The target is a cullin neddylation domain from a protostome animal. Its site spans helix and strand surfaces and a loop with acidic residues and an isoleucine.

Target sequence: MGDCVQLRILRTQEAIVKILKMRKRLSNAQLQTELVEMLKNMFLPSKKLIKEQIEWLIEHKYMRRDEDSINVFVYMA

The starting binder is a 119-residue nanobody: EVQLVESGGGLVQPGGSLRLSCAASGRTLNNFVLGWFRQAPGQEREFVALIEWDDGDTDYSDSAKGRFTISRDNAKNTVYLQMNSLKPEDTGVYFCAAGHEDDDPAGYWGQGTQVTVSS

Backbone model:
């Protein structure tokens, strides 16, 4: 149980970073669509899990919210 | 076309509260995200809070969490930002923004309302 939770966190976080590196900039809706597609053969990430990982990535400077668009994320190298 | 009109800004003492309103008109808000950004002089505009119109799901910046609450009134096509425990660093122009989730969400912006937190 705990191992499954930690693996889902890691996979979701890695997938978000991979999508951000590739797209550089995308909306939350686009990110969620690509994330679900990328993870479809492993598990369906919950909205809460996705949100928590986005918050963590913003706090740790991997990504930021765009200043000129609502609910759009920008990759930070 | 969506038109956004902010109101509720003003001068308030540290620790005080304000409620900002953003009235949206022009079209239905299905699949829209609405929210607030703020900008202090000489700084980049920064995200404060957002609400997904259809399901009411919200998100907040780190600086807003625990102090600000975003909400909506579907009947009035209005979004509110309740700001509590205000600090001088909250000073700035607050902009309402709206974007369609399926399109580029750099859609619509209000003119802004000034919030000043000062003794």
């Amino acid at each position: 149980m705990g191992d499954c939770v930690q693996l889902r966190i890691l996979r979701t976080q890695e997938a978000i970073v991979k999508i951000l590196k590739m797209r550089k900039r995308l909306s939350n809706a686009q990110l969620q669509t690509e994330l679900v597609e990328m993870l479809k053969n492993m598990f369906l990430p919950s909205k809460k899990l996705i949100k928590e990982q986005i918050e963590w990535l913003i706090e740790h400077k991997y990504m930021r919210r765009d200043e000129d668009s609502i609910n759009v994320f920008v990759y930070m190298a | 076309e969506v038109q956004l009109v902010e109101s509720g800004g003003g001068l308030v003492q540290p620790g005080g509260s304000l409620r900002l309103s953003c009235a949206a008109s022009g079209r239905t808000l299905n699949n829209f995200v609405l929210g607030w950004f703020r900008q202090a002089p000489g700084q980049e505009r920064e995200f404060v809070a957002l609400i997904e119109w259809d399901d009411g799901d919200t998100d907040y910046s780190d600086s807003a969490k625990g102090r600000f609450t975003i909400s909506r009134d579907n009947a009035k096509n209005t979004v509110y930002l309740q700001m509590n425990s205000l600090k001088p660093e909250d000073t700035g122009v607050y902009f309402c923004a709206a974007g369609h989730e399926d399109d580029d969400p750099a859609g619509y912006w209000g003119q802004g309302t000034q919030v000043t937190v000062s003794s």

Residues are numbered sequentially along each chain, without antibody conventions, and all mutations are in the binder. Every structure and effect below is a model's prediction, untested by experiment.

At the start, binder V33, F37 and L50 pack against I70 in the target's D66–N71 loop, while acidic CDR2 residues face target K47, K51 and R65.

## Mutant 1

Problem: In CDR3, E101 grazes target S27, A29 and N71, and A106 grazes target D68 and S69. What does E101A/A106P do?

Solution: Predicted binding is much weaker, with no reliable pose. Little contact was at stake, so proline may be forcing an unsuitable bend on CDR3, though the mutations are not separated.

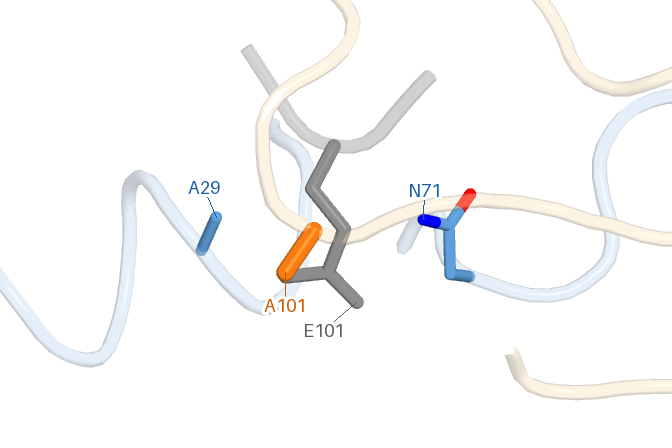
E101A near target A29 and N71, with the old side chain gray, the new one orange and target residues blue. Throughout, dashed lines are the polar contacts of just the one model drawn; the description keeps to bonds found in a majority of the models.

## Mutant 2

Problem: In CDR2, L50 packs against target I70 and N71, and E52 forms a salt bridge with target K47. How does L50F/E52S fare?

Solution: It is a far poorer predicted binder and cannot be placed confidently. A rigid ring may fit badly where leucine meets the target loop; serine's share is unknown.

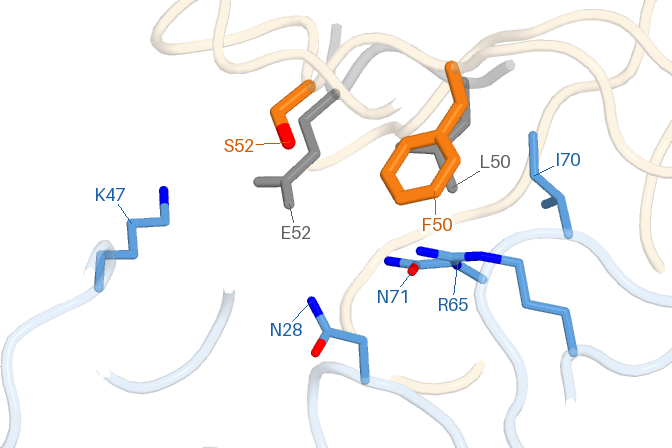
L50F/E52S with target N28, K47, R65, I70 and N71.

## Mutant 3

Problem: G35 in CDR1 and A97 in CDR3 both brush target I70. What follows from G35K/A97E?

Solution: The pair is predicted to impair binding severely, and the pose becomes uncertain. Long, charged side chains probably suit neither the limited space nor the hydrophobic isoleucine.

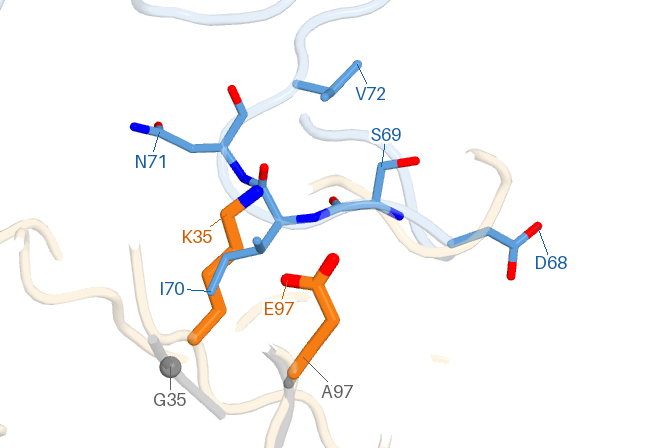
G35K/A97E laid onto the earlier design's pose, with target D68 through V72.

## Mutant 4

Problem: In CDR3, A98 lightly touches target I70, and D104 forms a salt bridge with target R25. What is the effect of A98Y/D104W?

Solution: Predicted binding is far weaker, and no dependable pose emerges. Either large ring could crowd CDR3 or its approach to the target.

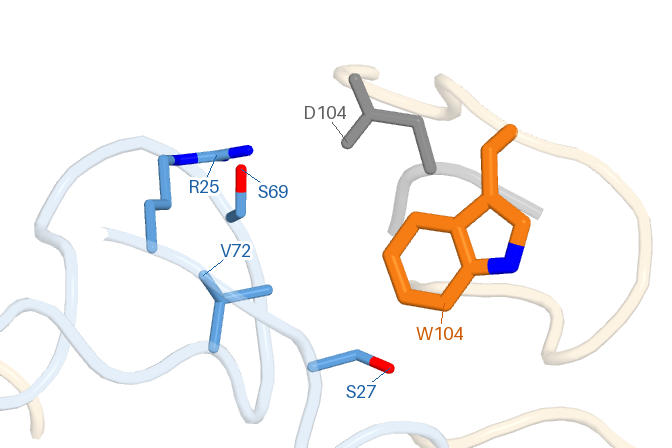
D104W laid onto the earlier design's pose, with target R25, S27, S69 and V72.

## Mutant 5

Problem: CDR2's E52 pairs with target K47, and D57 with target K47 and K51. What happens with E52W/D57Q?

Solution: These mutations are predicted to weaken binding greatly, leaving its geometry in doubt. Glutamine cannot reproduce aspartate's salt bridges, and tryptophan may be too bulky.

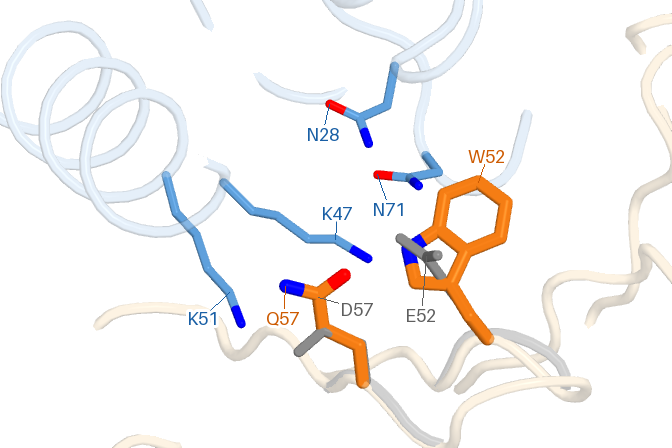
E52W/D57Q laid onto the earlier design's pose, with target N28, K47, K51 and N71.

## Mutant 6

Problem: CDR2's D59 packs against target K51 and pairs with target R65, but lies near the like-charged target E55. Binder A106 skims target D68 and S69. How does D59Y/A106Y compare?

Solution: The mutant is a much poorer predicted binder, without a trustworthy pose. Tyrosine at 59 gives up both an attraction and a repulsion, so the net cost there is unclear. A ring at 106 might crowd the target loop.

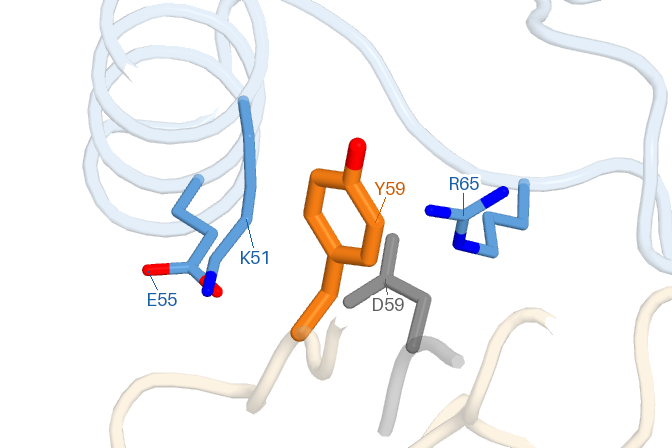
D59Y with target K51, E55 and R65.

## Mutant 7

Problem: Binder D57 bridges target K47 and K51, while P105 in CDR3 grazes target S69, I70 and V72. What does D57Q/P105Y do?

Solution: Predicted binding is again much weaker, and the placement is unreliable. Sharing D57Q with mutant 5 casts suspicion on the lost charge, although tyrosine could also be responsible.

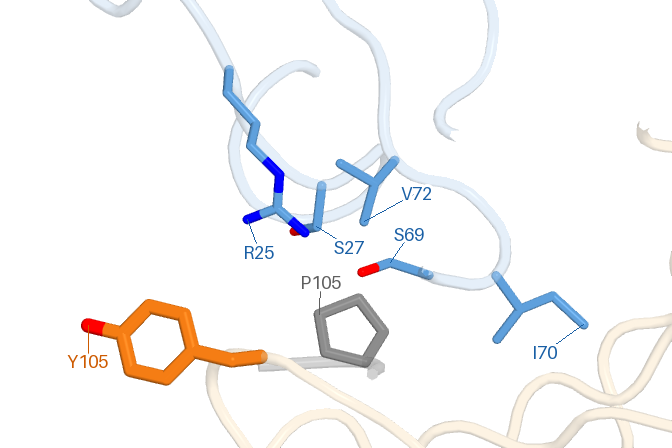
P105Y laid onto the earlier design's pose, with target R25, S27, S69, I70 and V72.

## Mutant 8

Problem: Binder L50 rests against target I70 and N71, and binder A106 just reaches target D68 and S69. What comes of L50V/A106P?

Solution: The pair is predicted to impair binding sharply, with no convincing pose. Valine may be too short to maintain the packing, and the proline is already suspect from mutant 1.

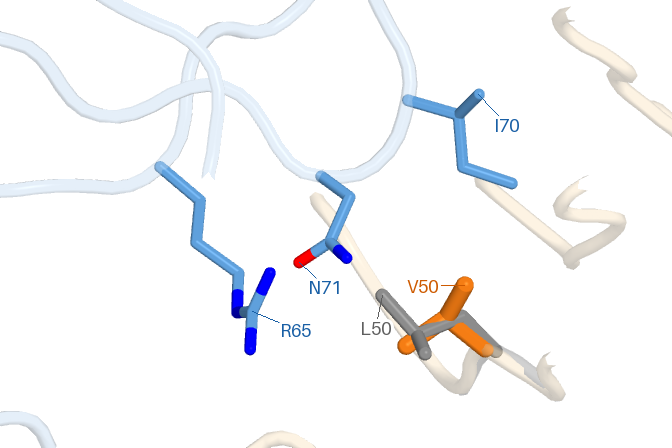
L50V laid onto the earlier design's pose, with target R65, I70 and N71.

## Mutant 9

Problem: In CDR2, D57 pairs with target K47 and K51, and T58's backbone hydrogen-bonds to that same K51. How does D57Q/T58D fare?

Solution: Predicted binding is weaker, and the pose is uncertain. Moving the negative charge along one position apparently fails to replace D57, perhaps because side chain 58 points elsewhere.

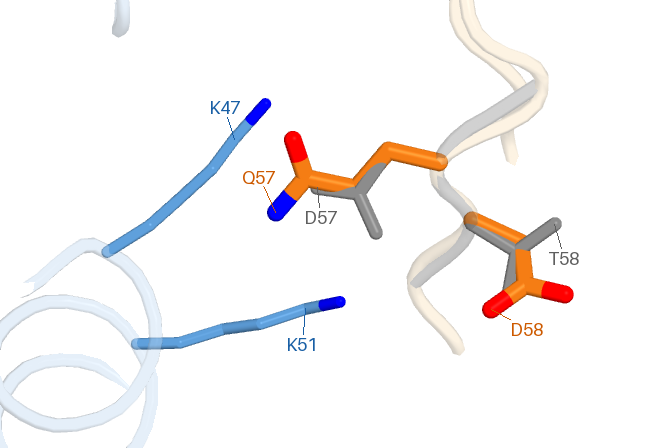
D57Q/T58D laid onto the earlier design's pose, with target K47 and K51.

## Mutant 10

Problem: CDR1's L34 brushes target I70, binder D59 sits among target K51, E55 and R65, and binder A106 grazes target D68 and S69. What does L34I/D59W/A106Q change?

Solution: Predicted binding is about the same, so the starting design stays. Binder W59 packs against target K51, I54 and E55, and binder W109 gains packing on target S69. Binder I34 has no steady contact, and Q106 only skims the target loop. New packing and relief of repulsion may offset the lost salt bridge to target R65.

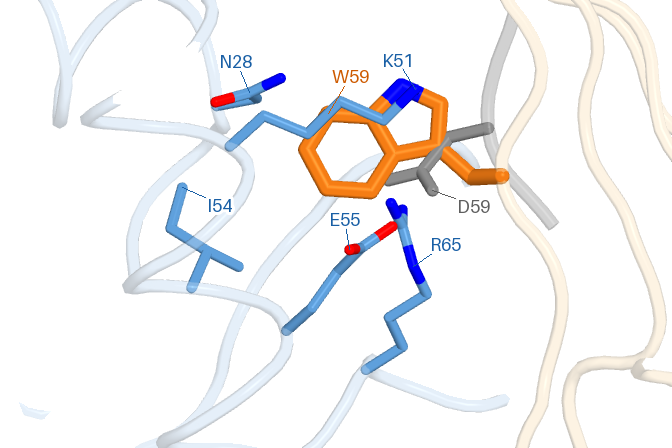
D59W with target N28, K51, I54, E55 and R65.

## Mutant 11

Problem: Binder D59 pairs with target R65 and packs on target K51, while G99 in CDR3 lightly touches target I70. What is the effect of D59S/G99P?

Solution: This is a far poorer predicted binder whose pose is unresolved. Serine offers neither aspartate's charge nor tryptophan's broad surface, and proline may distort CDR3.

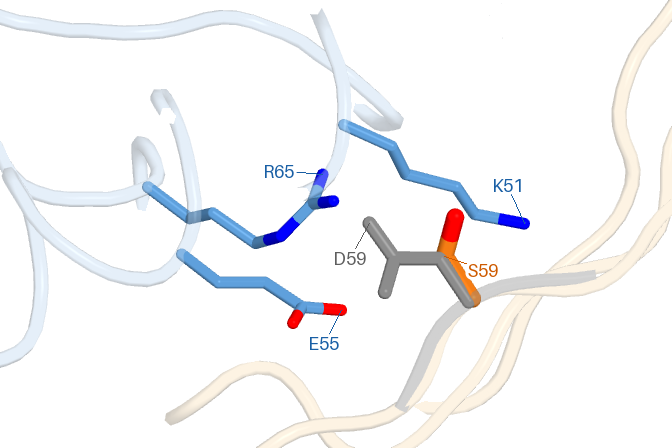
D59S laid onto the earlier design's pose, with target K51, E55 and R65.

## Mutant 12

Problem: Binder G35 grazes target I70, and binder D104 pairs with target R25. What happens with G35S/D104Y?

Solution: The mutations are predicted to weaken binding, and no reliable pose is found. As in mutant 4, a ring at 104 may be too large, though even serine could crowd position 35.

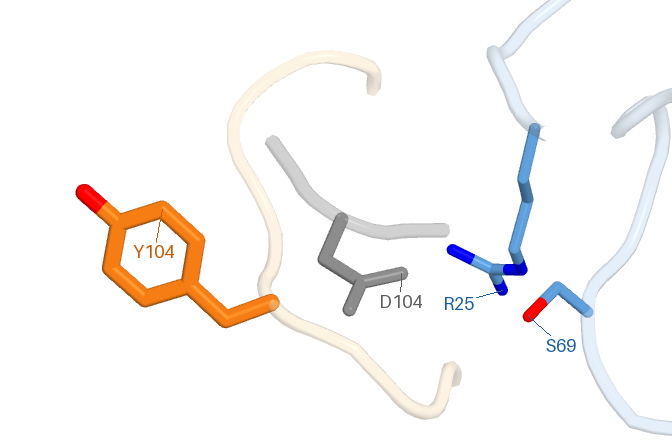
D104Y laid onto the earlier design's pose, with target R25 and S69.

## Mutant 13

Problem: In CDR3, G99 brushes target I70, P105 brushes target S69, I70 and V72, and G107 has no steady contact. How does G99N/P105K/G107N compare?

Solution: Predicted binding is stronger, making this the best design so far. Binder N107 forms a backbone-to-backbone hydrogen bond with target D68, also bonds to the backbones of target D68 and I70, and packs on target S69 and I70. The backbone of binder K105 bonds to target S69, and that of D104 to target R25 and S69. Binder N99 still only grazes target I70.

Asparagine's amide suits exposed backbone groups, and replacing proline frees a backbone NH. Both plausibly help CDR3 settle against the loop, but no mutation can be credited alone.

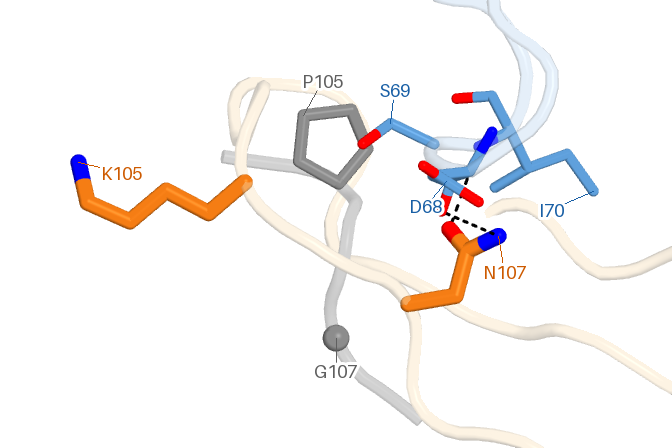
P105K/G107N with target D68, S69 and I70, the old binder laid onto the new pose.

## Mutant 14

Problem: CDR1's V33 packs against target I70, and binder T58 bonds through its backbone to target K51. What does V33I/T58L do to the best design so far?

Solution: Predicted binding is much weaker, with the pose in doubt. An extra carbon may overfill the space beside the target isoleucine, or leucine may shift the CDR2 backbone.

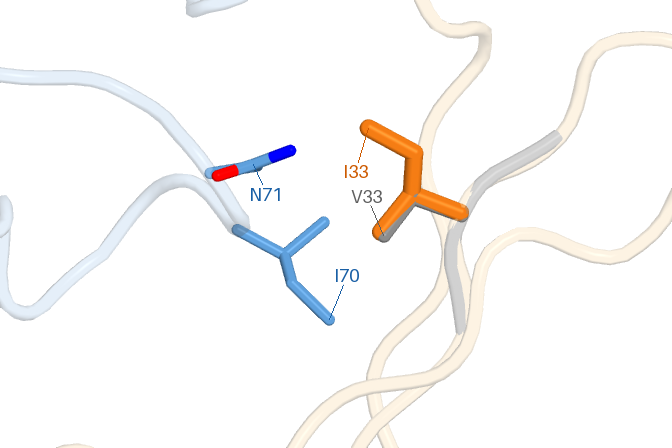
V33I laid onto the earlier design's pose, with target I70 and N71.

## Mutant 15

Problem: Binder E52 pairs with target K47. Binder E101 now packs on target A29 and makes a backbone hydrogen bond to target S27. What follows from E52Q/E101A?

Solution: The pair is predicted to improve binding and is carried forward. Binder Q52 only grazes target N28 and N71, and A101 grazes target S27 and A29, while binder D59 gains a salt bridge to target K51.

The mutated residues' own contacts do not explain the gain. Removing negative charge may ease repulsion within these acidic binder loops. The result also points toward A106P as the trouble in mutant 1, although the background differs.

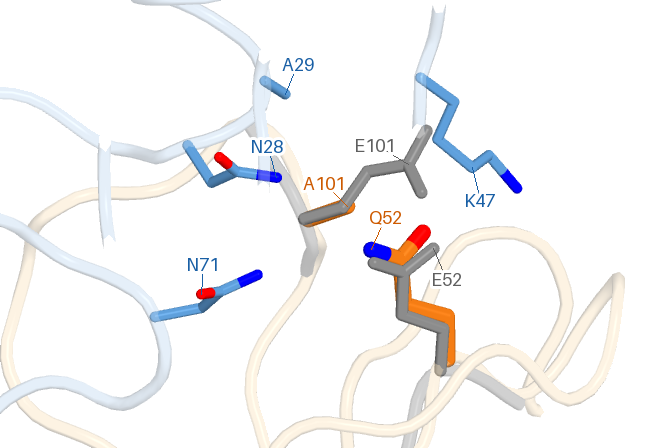
E52Q/E101A with target N28, A29, K47 and N71.

## Mutant 16

Problem: Binder L34 skims target I70, while binder N107 hydrogen-bonds to target D68 and I70 and packs on target S69 and I70. How does L34Y/N107Q fare?

Solution: It is a much poorer predicted binder and lacks a dependable pose. Glutamine's extra carbon may carry the amide past its backbone partners. Tyrosine at 34 could also disturb the nanobody's core.

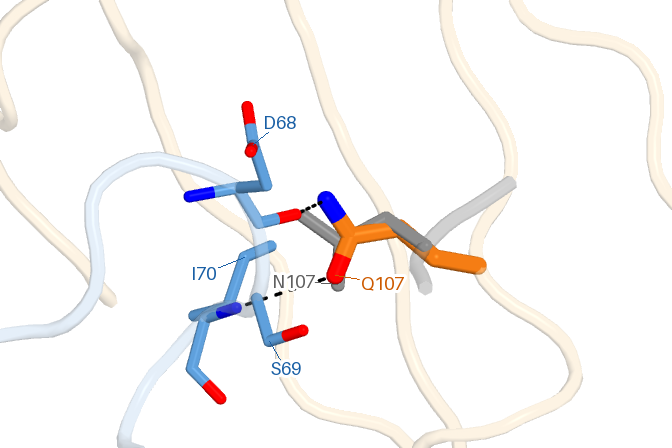
N107Q with target D68, S69 and I70.

## Mutant 17

Problem: Binder L34 lightly touches target I70, and binder L50 packs against target I70 and N71. What is the effect of L34V/L50Y?

Solution: Predicted binding is far weaker, and the binder cannot be placed reliably. Together with mutants 2 and 8, this suggests that leucine's shape matters at 50, though each replacement had a companion mutation.

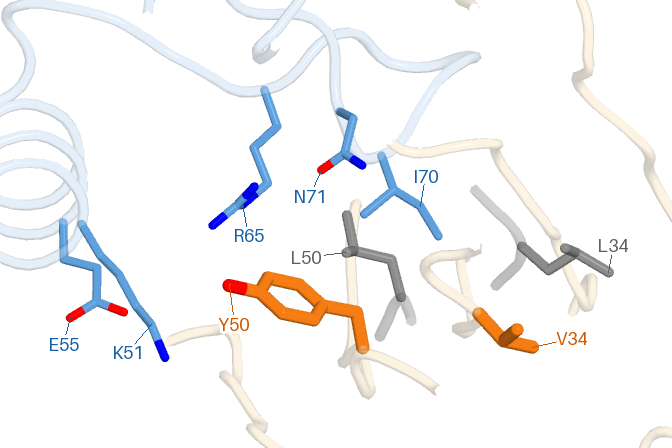
L34V/L50Y with target K51, E55, R65, I70 and N71.

## Mutant 18

Problem: CDR2's D55 pairs with target K47. Binder D104 now packs on target V72 and bonds through its backbone to target R25 and S69. What does D55E/D104T do?

Solution: These mutations are predicted to strengthen binding greatly, giving a new best design so far. Binder T104 keeps the backbone bonds and packs against target L26, S27 and V72. Binder E55 has no steady contact, and binder D57 loses its salt bridge to target K51.

Because CDR2 loses contacts, threonine is the likelier contributor, though it is not tested alone. Its compact, branched side chain may fit the target strands better than a charged group or a large ring.

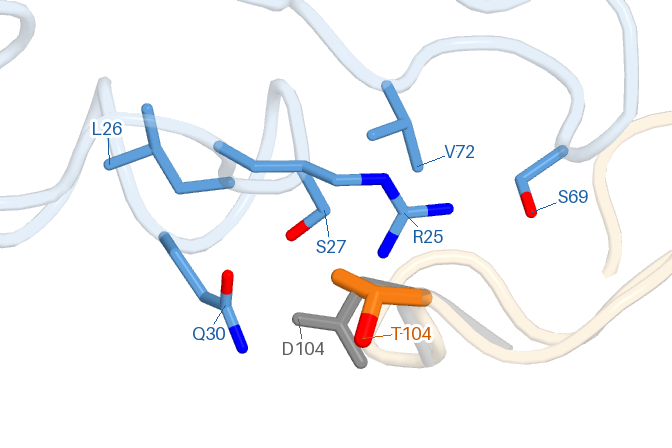
D104T with target R25, L26, S27, Q30, S69 and V72.

## Mutant 19

Problem: Binder L34 brushes target I70, and binder D57 pairs with target K47. How does L34D/D57E compare?

Solution: Predicted binding is much weaker. Binder D34 still brushes target I70, but E57 merely grazes target K47. Binder D59 loses its salt bridge to target K51, and binder D102 its backbone bond to target Q30. Glutamate may hold the charge at an unsuitable distance, while aspartate at the normally inward-facing position 34 could unsettle the fold.

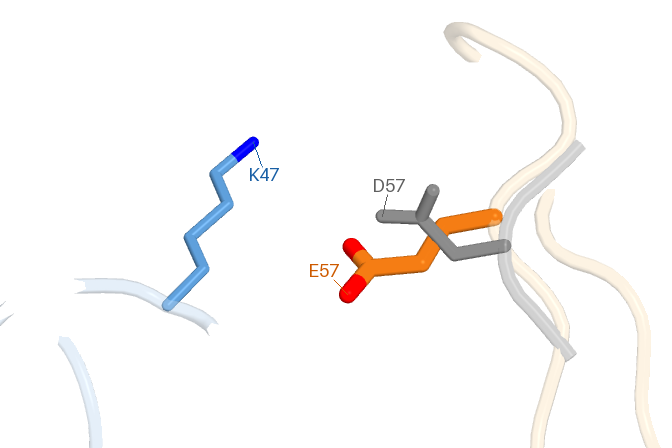
D57E with target K47.

## What the target favors

The best design overall is mutant 18, which carries E52Q/D55E/G99N/E101A/D104T/P105K/G107N. Its predicted binding is much stronger than the start's, and its interface is modelled with confidence.

Final sequence: EVQLVESGGGLVQPGGSLRLSCAASGRTLNNFVLGWFRQAPGQEREFVALIQWDEGDTDYSDSAKGRFTISRDNAKNTVYLQMNSLKPEDTGVYFCAANHADDTKANYWGQGTQVTVSS

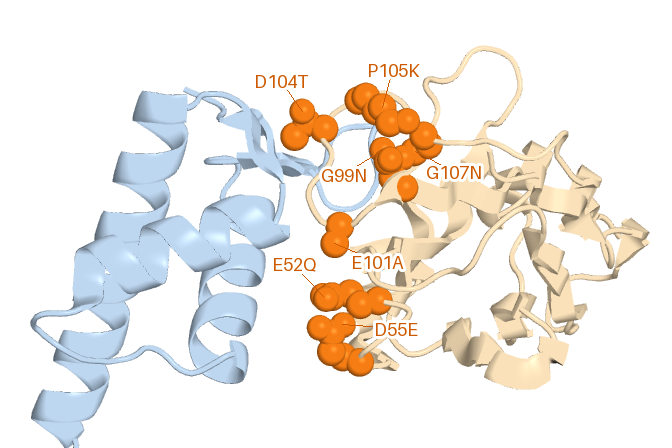
The final complex, with the target pale blue, the binder pale orange and side chains that differ from the start as orange spheres.

The predictions favor a close hydrophobic fit around target I70, supplied by binder V33, F37 and L50, with small residues nearby at binder 35, 97 and 98. Binder R45 and W109 meet target D68, and binder F47 packs on target R65.

In CDR3, they favor a short amide at 107 for the target loop's backbone and compact threonine at 104 against the target strands. The backbones of binder 102, 104 and 105 supply further hydrogen bonds.

In CDR2, they favor aspartate at 57 for target K47 and at 59 for target K51 and R65, although tryptophan at 59 is tolerated in one combination. Binder T58's backbone holds target K51, and binder K65 pairs with target E55. Salt bridges from binder 52 and 55 appear dispensable.

The predictions discourage rings at binder 50 and 104, proline at 99 or 106, charges at 35 and 97, longer side chains at 57 and 107, and departures from leucine or isoleucine at 34. Because every mutant combines mutations, these preferences remain inferences.